Researcher: The target is a DUF2605 domain-containing protein from Cyanobacteriota: MPPDHPDNEADTQATLLAQVLSPLLDDFQYWFQRSLTLLEAGPLQGTSAEDQAKLLTRVQQAMAETQTAASLLAVTDGQVGVDPAQVMHWHALVAECWVVARRHRSLSS

The starting nanobody, numbered sequentially along its chain, is: DVQLVESGGGLVQAGGSLRLSCAASGFTISDYYMYWGRQAPGKGREWVSGILFMRGNPAYASSVKGRFTISRDNAKNTLYLQMNNLKPEDTALYYCARLTFDSSYNKLLLYWGQGTQVTVSS

Co-folded model of the target and the binder:
Amino acid sequence: MPPDHPDNEADTQATLLAQVLSPLLDDFQYWFQRSLTLLEAGPLQGTSAEDQAKLLTRVQQAMAETQTAASLLAVTDGQVGVDPAQVMHWHALVAECWVVARRHRSLSS
Amino acid sequence: DVQLVESGGGLVQAGGSLRLSCAASGFTISDYYMYWGRQAPGKGREWVSGILFMRGNPAYASSVKGRFTISRDNAKNTLYLQMNNLKPEDTALYYCARLTFDSSYNKLLLYWGQGTQVTVSS
């Protein structure tokens, strides 16, 4: 029987959420690694040295956080979830890195 | 109101194809992580595929990889699932879902539609 409004069924939500979080965490790590490579390669066009250094530190911390979260999710078979506010923080940081990377490329071409 | 309306299901022979649609209203699908899930008779819900919004990169469950393709049309605010080489074990209610952050309770929730039935005969 299809559920009409399953969004408050905790066990069903937790099982499905664990399945979607794994590829999401992989995507965060992919983008943070690309950002680290860029931020460590040299001065970025369009971003001050101070802002670049601050962003590098924030991305290094986020990479460590997402690696830890991915390991815990895998080891516990999804029983240990991820803090939703943390997910939104990582999302915002990836978006910020994307803006910085795009600006650099446009000014370097 | 937020709504997700799935369509395109039906009866199909093994080896056949179907294209499912999920029309979204009340929000913009490109702003969210969007997924397809399914529930086979007598089984729990299972994730099938998702679009990882940041690049629009697709991800697939191993059971459907190579046979199913997720896509979206942002102008029509619609998510699609192209299903090829269908097998009897693909028989299920298929639904699309939106990942939602509920800041009041600090929870991630999947909001999904009512689904569309896919039946694959041998």

Modeller: All structures and binding effects here are computed predictions rather than measurements.

Researcher: Is predicted binding lower or higher after Phe101Lys, in the binder's CDR3?

Modeller: Lower, so the starting design stays. Phe101 rests against the target's Pro84, Ala85 and Met88, whereas the lysine variant cannot be placed reliably on the target. This nonpolar patch probably suits a ring better than a flexible, charged side chain.

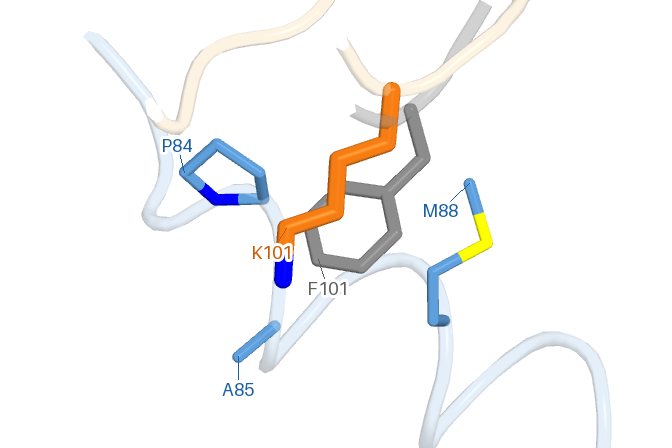
Phe101Lys is shown with the old side chain in gray, the new one in orange, and target residues Pro84, Ala85 and Met88 in blue. Only one of the repeated predictions is pictured each time, with dashes for its possible hydrogen bonds; the discussion ignores those that don't recur across predictions.

Researcher: Is Asn57Arg, in CDR2, likely to harm binding?

Modeller: No, it is predicted to help greatly, and this becomes the best design so far. Asn57 only grazes the target's Asp27. Arginine, longer and positively charged, forms a salt bridge with that aspartate and lies against target Tyr30. The binder's Arg55 also gains contact with target Trp98.

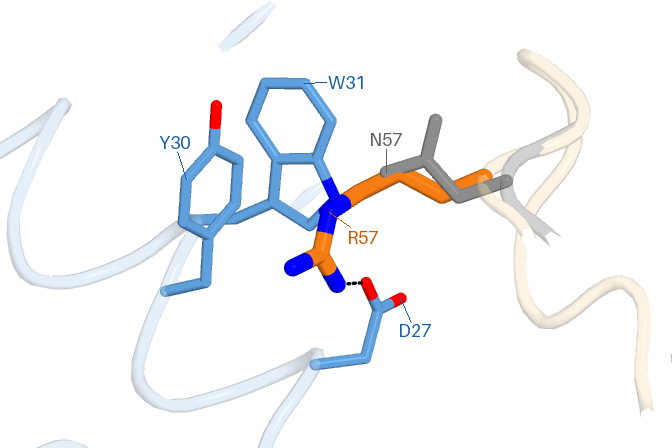
Asn57Arg is shown beside target Asp27, Tyr30 and Trp31.

Researcher: Which way does predicted affinity move with Tyr33Leu in CDR1 together with Arg57His?

Modeller: Sharply downward, so neither is kept. The binder's Tyr33 touches target Leu24 and hydrogen-bonds to His91, while Arg57 pairs with target Asp27. The variant has no dependable binding arrangement. Leucine cannot make that hydrogen bond, and histidine is shorter than arginine and mostly uncharged, so either could be responsible.

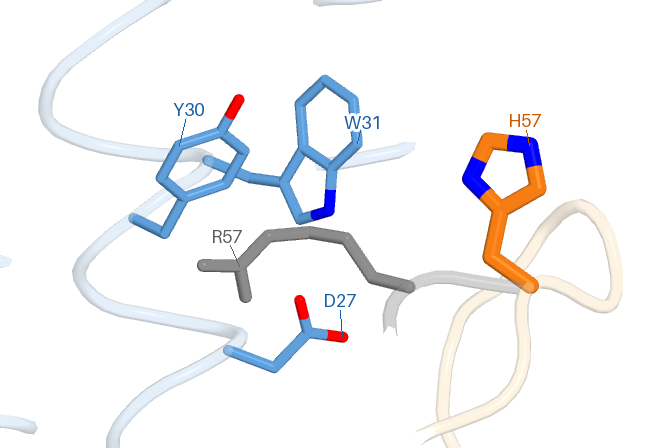
Arg57His is shown with target Asp27, Tyr30 and Trp31.

Researcher: Does the CDR3 variant with Phe101Leu and Leu109His retain less affinity than the best design so far?

Modeller: Yes, it is predicted to retain less, and is set aside. Leu101 merely brushes target Val87, Met88 and His91, while position 109 skims target Gln13 with either side chain. The binder's Tyr111 gains contact with target His5, but hydrogen bonds to target His91 and Asp83 disappear. Losing the ring's packing is a plausible cause, though the mutations are not separated.

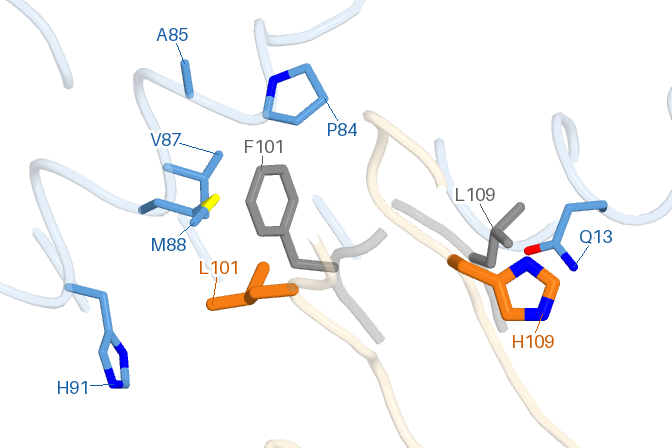
Phe101Leu and Leu109His are shown with target Gln13, Pro84, Ala85, Val87, Met88 and His91.

Researcher: Is modelled binding lower or higher after Asn106Phe and Leu108Tyr, both in CDR3?

Modeller: Much lower, and both are dropped. Asn106 hydrogen-bonds to the target's Asp83 and the backbone of Ala85, whereas phenylalanine can only lean on Ala85. Tyr108 keeps leucine's contacts and adds target Leu21 and a hydrogen bond to the Val82 backbone. However, the binder shifts, and its Tyr33 loses the bond to target His91.

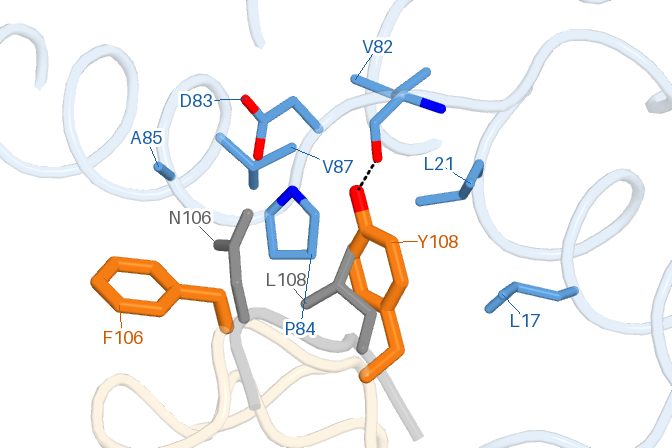
Asn106Phe and Leu108Tyr are shown among target Leu17, Leu21, Val82, Asp83, Pro84, Ala85 and Val87.

Researcher: Are Leu109Phe and Leu110Trp, further along CDR3, likely to be harmful together?

Modeller: Yes, very harmful by prediction, so both leucines stay. Leu110 nestles against target Leu16, Leu17 and Val20, and its backbone bonds to Gln13. Tryptophan touches only Gln13 and Leu17, and the binder's Phe109 finds no lasting contact. The binder moves and loses hydrogen bonds to target His91 and Asp83, which suggests the pair is too bulky.

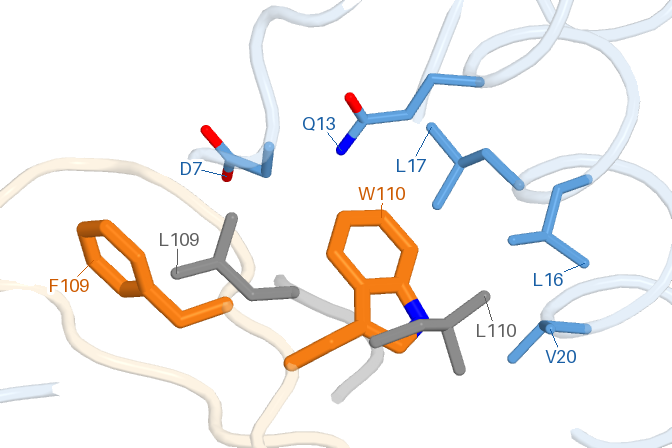
Leu109Phe and Leu110Trp are shown with target Asp7, Gln13, Leu16, Leu17 and Val20.

Researcher: In which direction does computed affinity move with Asn106Ala alone?

Modeller: Steeply downward, so Asn106 stays. Alanine has no amide to bond with target Asp83 or the Ala85 backbone, and it hardly reaches Pro84. The binder's Tyr33 and Phe101 also lose contacts, although its Arg45 gains a salt bridge to target Glu9. The asparagine probably anchors CDR3 at the start of this target helix.

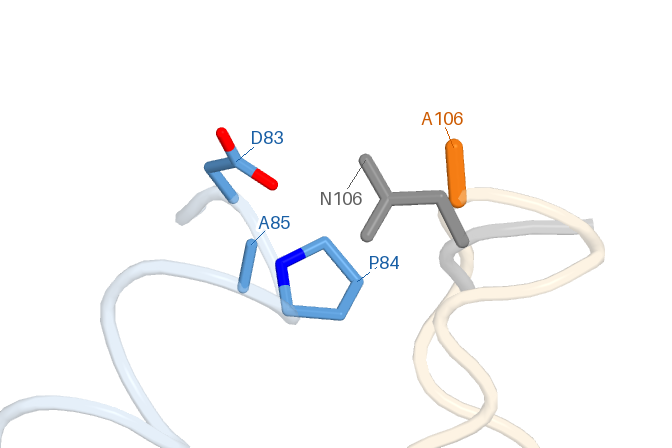
Asn106Ala is shown beside target Asp83, Pro84 and Ala85.

Researcher: Does the Leu99Tyr variant, in CDR3, retain less affinity than the best design so far?

Modeller: Yes, far less is predicted, and leucine remains. Leu99 makes only glancing contact with target Leu17 and Leu24, yet with tyrosine no trustworthy complex emerges. There may be no room for the ring, but the contacts do not settle that.

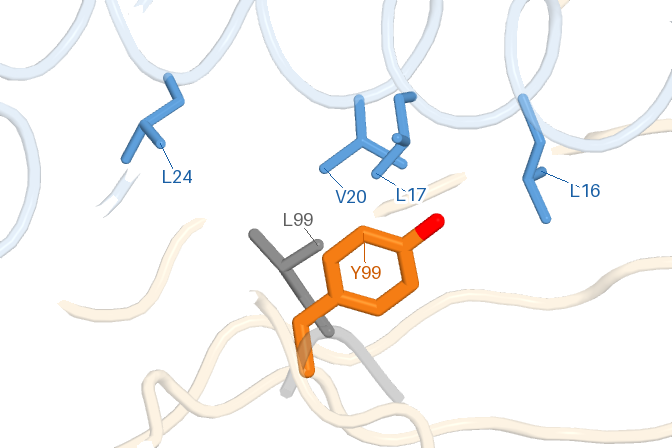
Leu99Tyr is shown with target Leu16, Leu17, Val20 and Leu24.

Researcher: Is predicted binding lower or higher after Met54Phe and Arg55Gly, in CDR2?

Modeller: Higher, and both join Arg57 in the best design so far. Met54 has no consistent partner, whereas Phe54 settles against the target's Trp31, His91, Val94, Ala95 and Trp98. Gly55 gives up most of arginine's contact with Trp98. The ring appears well suited to this largely aromatic, nonpolar surface, and glycine may help the loop present it, so neither gets sole credit.

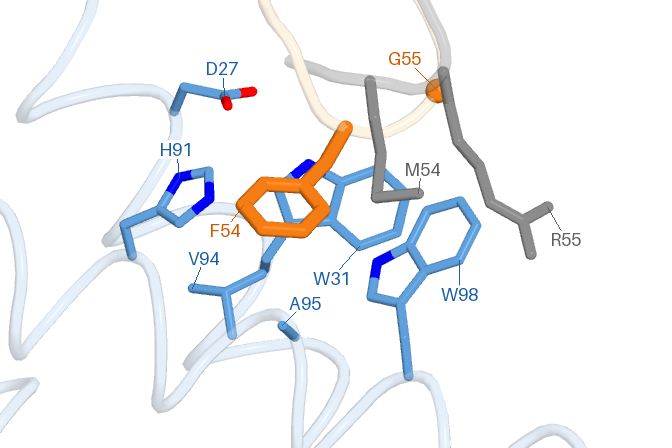
Met54Phe and Arg55Gly are shown with target Asp27, Trp31, His91, Val94, Ala95 and Trp98.

Researcher: Is Phe54Tyr likely to harm binding?

Modeller: Yes, it is predicted to, so Phe54 stays. Tyrosine meets the same target residues, and the binder's Arg45 and Trp112 even gain contacts with target Asp7, so the contacts do not explain the loss. Burying a hydroxyl without a hydrogen-bond partner is one possible cost.

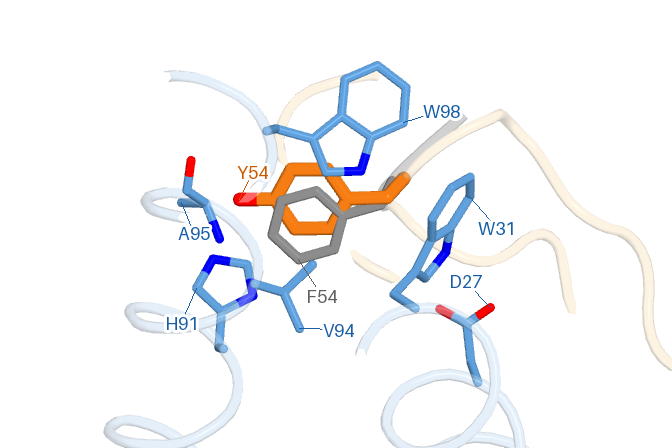
Phe54Tyr is shown among target Asp27, Trp31, His91, Val94, Ala95 and Trp98.

Researcher: Which way does modelled affinity move with Lys107Ser, in CDR3?

Modeller: Far downward, and lysine is retained. Both side chains scarcely meet target Pro84, so direct contact offers no explanation. Elsewhere, packing is lost between binder Asn106 and target Pro84, binder Phe101 and target Ala85, and binder Tyr33 and target His91. Lysine may support the loop shape that positions its neighbours.

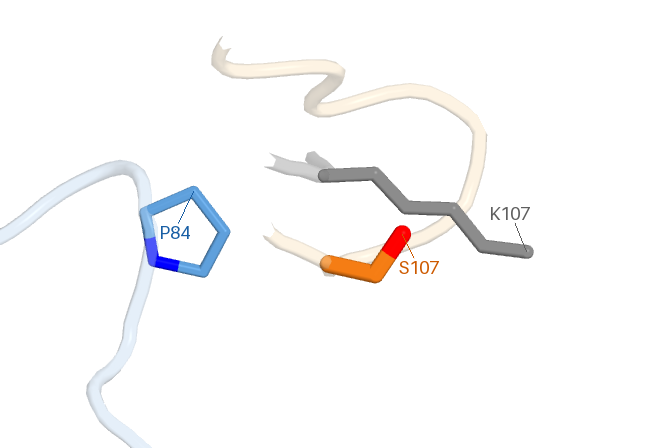
Lys107Ser is shown beside target Pro84.

Researcher: Does the Gly55Met variant hold less affinity than the best design so far?

Modeller: Yes, it is expected to hold less, so Gly55 stays. Glycine only skims target Trp98, while methionine lies against both Trp31 and Trp98. However, the binder's Phe54 loses its own contact with Trp31, suggesting that a side chain at 55 competes with the neighbouring ring.

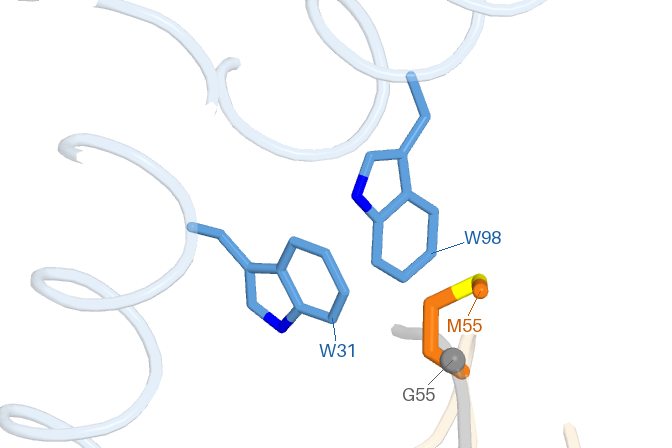
Gly55Met is shown with target Trp31 and Trp98.

Researcher: Is computed binding lower or higher after Tyr35Leu, in CDR1?

Modeller: Higher, making this the best design so far. Both side chains touch target Val20, but the contacts around them change. The binder's Tyr33 leaves target His91 to rest on Val20 and hydrogen-bond to its backbone. Binder Phe53 gains target Leu24, while binder Leu110 loses its backbone bond to target Gln13. The smaller leucine may give Tyr33 room to settle against this helix.

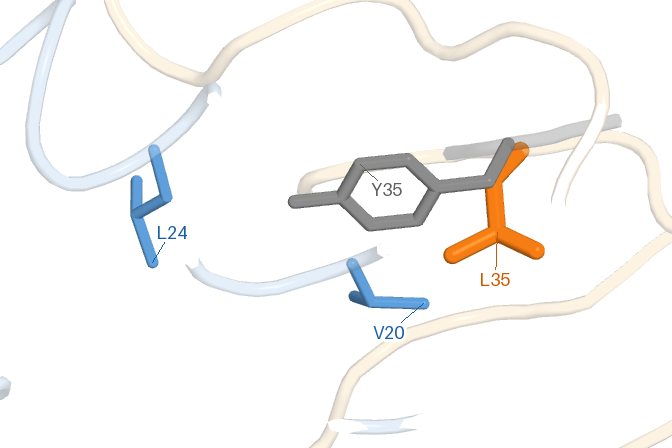
Tyr35Leu is shown beside target Val20 and Leu24.

Researcher: Is Leu52Ser, in CDR2, likely to be harmful?

Modeller: Yes, predicted binding weakens, and Leu52 is kept. Leucine sits against target Leu24 and Asp27, and serine trades that packing for a hydrogen bond to Asp27. The binder also loses Tyr33's bond to target Val20, Phe53's contact with Leu24 and Leu110's with Val20. The polar contact apparently cannot replace leucine's nonpolar bulk.

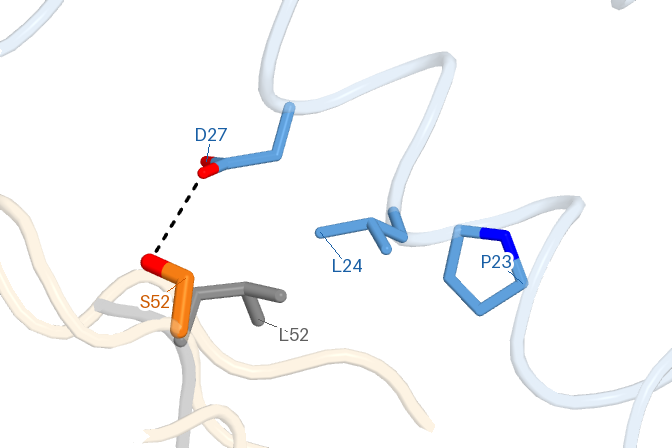
Leu52Ser is shown with target Pro23, Leu24 and Asp27.

Researcher: Where does predicted affinity move with Leu108Phe, in CDR3?

Modeller: Essentially nowhere, so Leu108 stays. Phenylalanine keeps the contacts with target Pro84 and Val87 and adds Leu21. Binder Leu99 gains target Val20, while binder Leu110 loses target Leu16. The site seems to accept a ring without rewarding it.

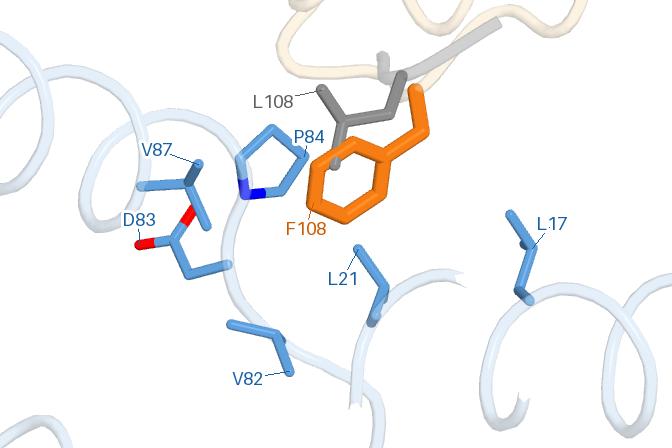
Leu108Phe is shown among target Leu17, Leu21, Val82, Asp83, Pro84 and Val87.

Researcher: Does the variant with Leu35Asp and Arg57Asn retain less affinity than the best design so far?

Modeller: Yes, much less by prediction, and neither is carried forward. Asp35 all but loses target Val20. Asn57 still touches target Tyr30 but gives up Trp31 and the Asp27 salt bridge. The earlier gain from Asn57Arg suggests that reversing it matters, and placing a charge beside nonpolar Val20 may add to the cost.

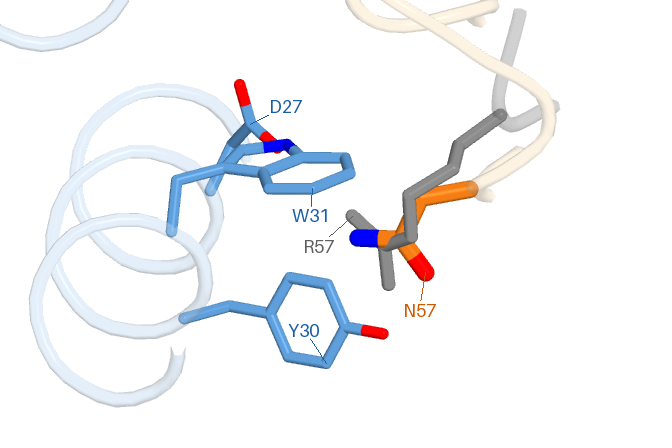
Arg57Asn is shown beside target Asp27, Tyr30 and Trp31.

Researcher: Is modelled binding lower or higher after Leu108Tyr alone?

Modeller: Neither; it is about the same, and leucine remains. Tyrosine adds target Leu17, Leu21 and Val82, including a bond to the Val82 backbone. Perhaps offsetting this, binder Phe101 exchanges target Pro84 and Ala85 for Val87, and binder Leu110 loses target Leu16. This points to Asn106Phe as the likelier problem in the earlier pairing, although the surrounding design has since changed.

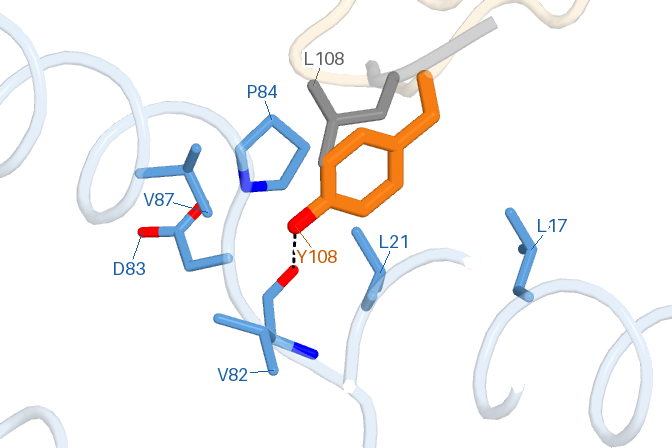
Leu108Tyr is shown among target Leu17, Leu21, Val82, Asp83, Pro84 and Val87.

Researcher: Which design is best overall?

Modeller: The one carrying Tyr35Leu, Met54Phe, Arg55Gly and Asn57Arg, which is predicted to bind far better than the start: DVQLVESGGGLVQAGGSLRLSCAASGFTISDYYMLWGRQAPGKGREWVSGILFFGGRPAYASSVKGRFTISRDNAKNTLYLQMNNLKPEDTALYYCARLTFDSSYNKLLLYWGQGTQVTVSS

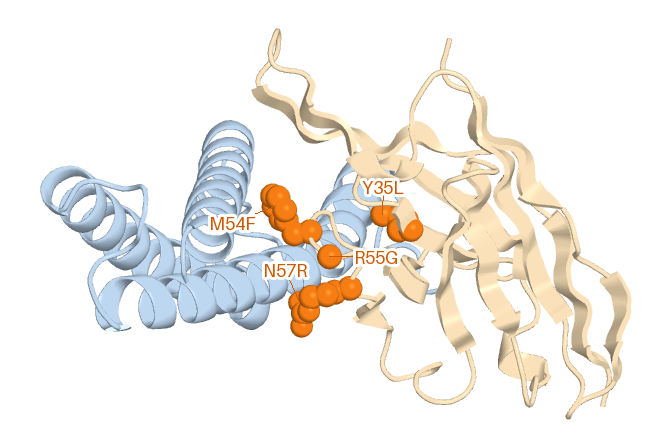
The whole final complex is shown with the target in pale blue, the binder in pale orange, and the side chains that differ from the start as orange spheres.

Researcher: What does this target want from a binder?

Modeller: The predictions favor nonpolar coverage of its helices, with well-placed polar anchors. In CDR2, that means Arg57 pairing with target Asp27, Leu52 and Phe53 covering target Leu24, and Phe54, with glycine beside it, against target Trp31, His91, Val94, Ala95 and Trp98. In CDR1, they favor Leu35 and Tyr33 together on target Val20. In CDR3, they favor Phe101 on target Pro84, Ala85 and Met88, Asn106 bonding to target Asp83 and the Ala85 backbone, and Leu110 on target Leu16 and Val20. Binder position 108 accepts leucine, phenylalanine or tyrosine. The framework's Arg45, Trp47 and Trp112 also contact the target, though no variant tests them.

On the binder, the predictions argue against lysine at 101, a hydroxyl on the ring at 54, methionine at 55, serine at 52 and losing the amide at 106. Added bulk at 99, or at 109 and 110 together, also fares poorly, and a charge at 35 is suspect. They favor keeping Lys107 despite its faint contact, and weighing any new contact against what its neighbours lose.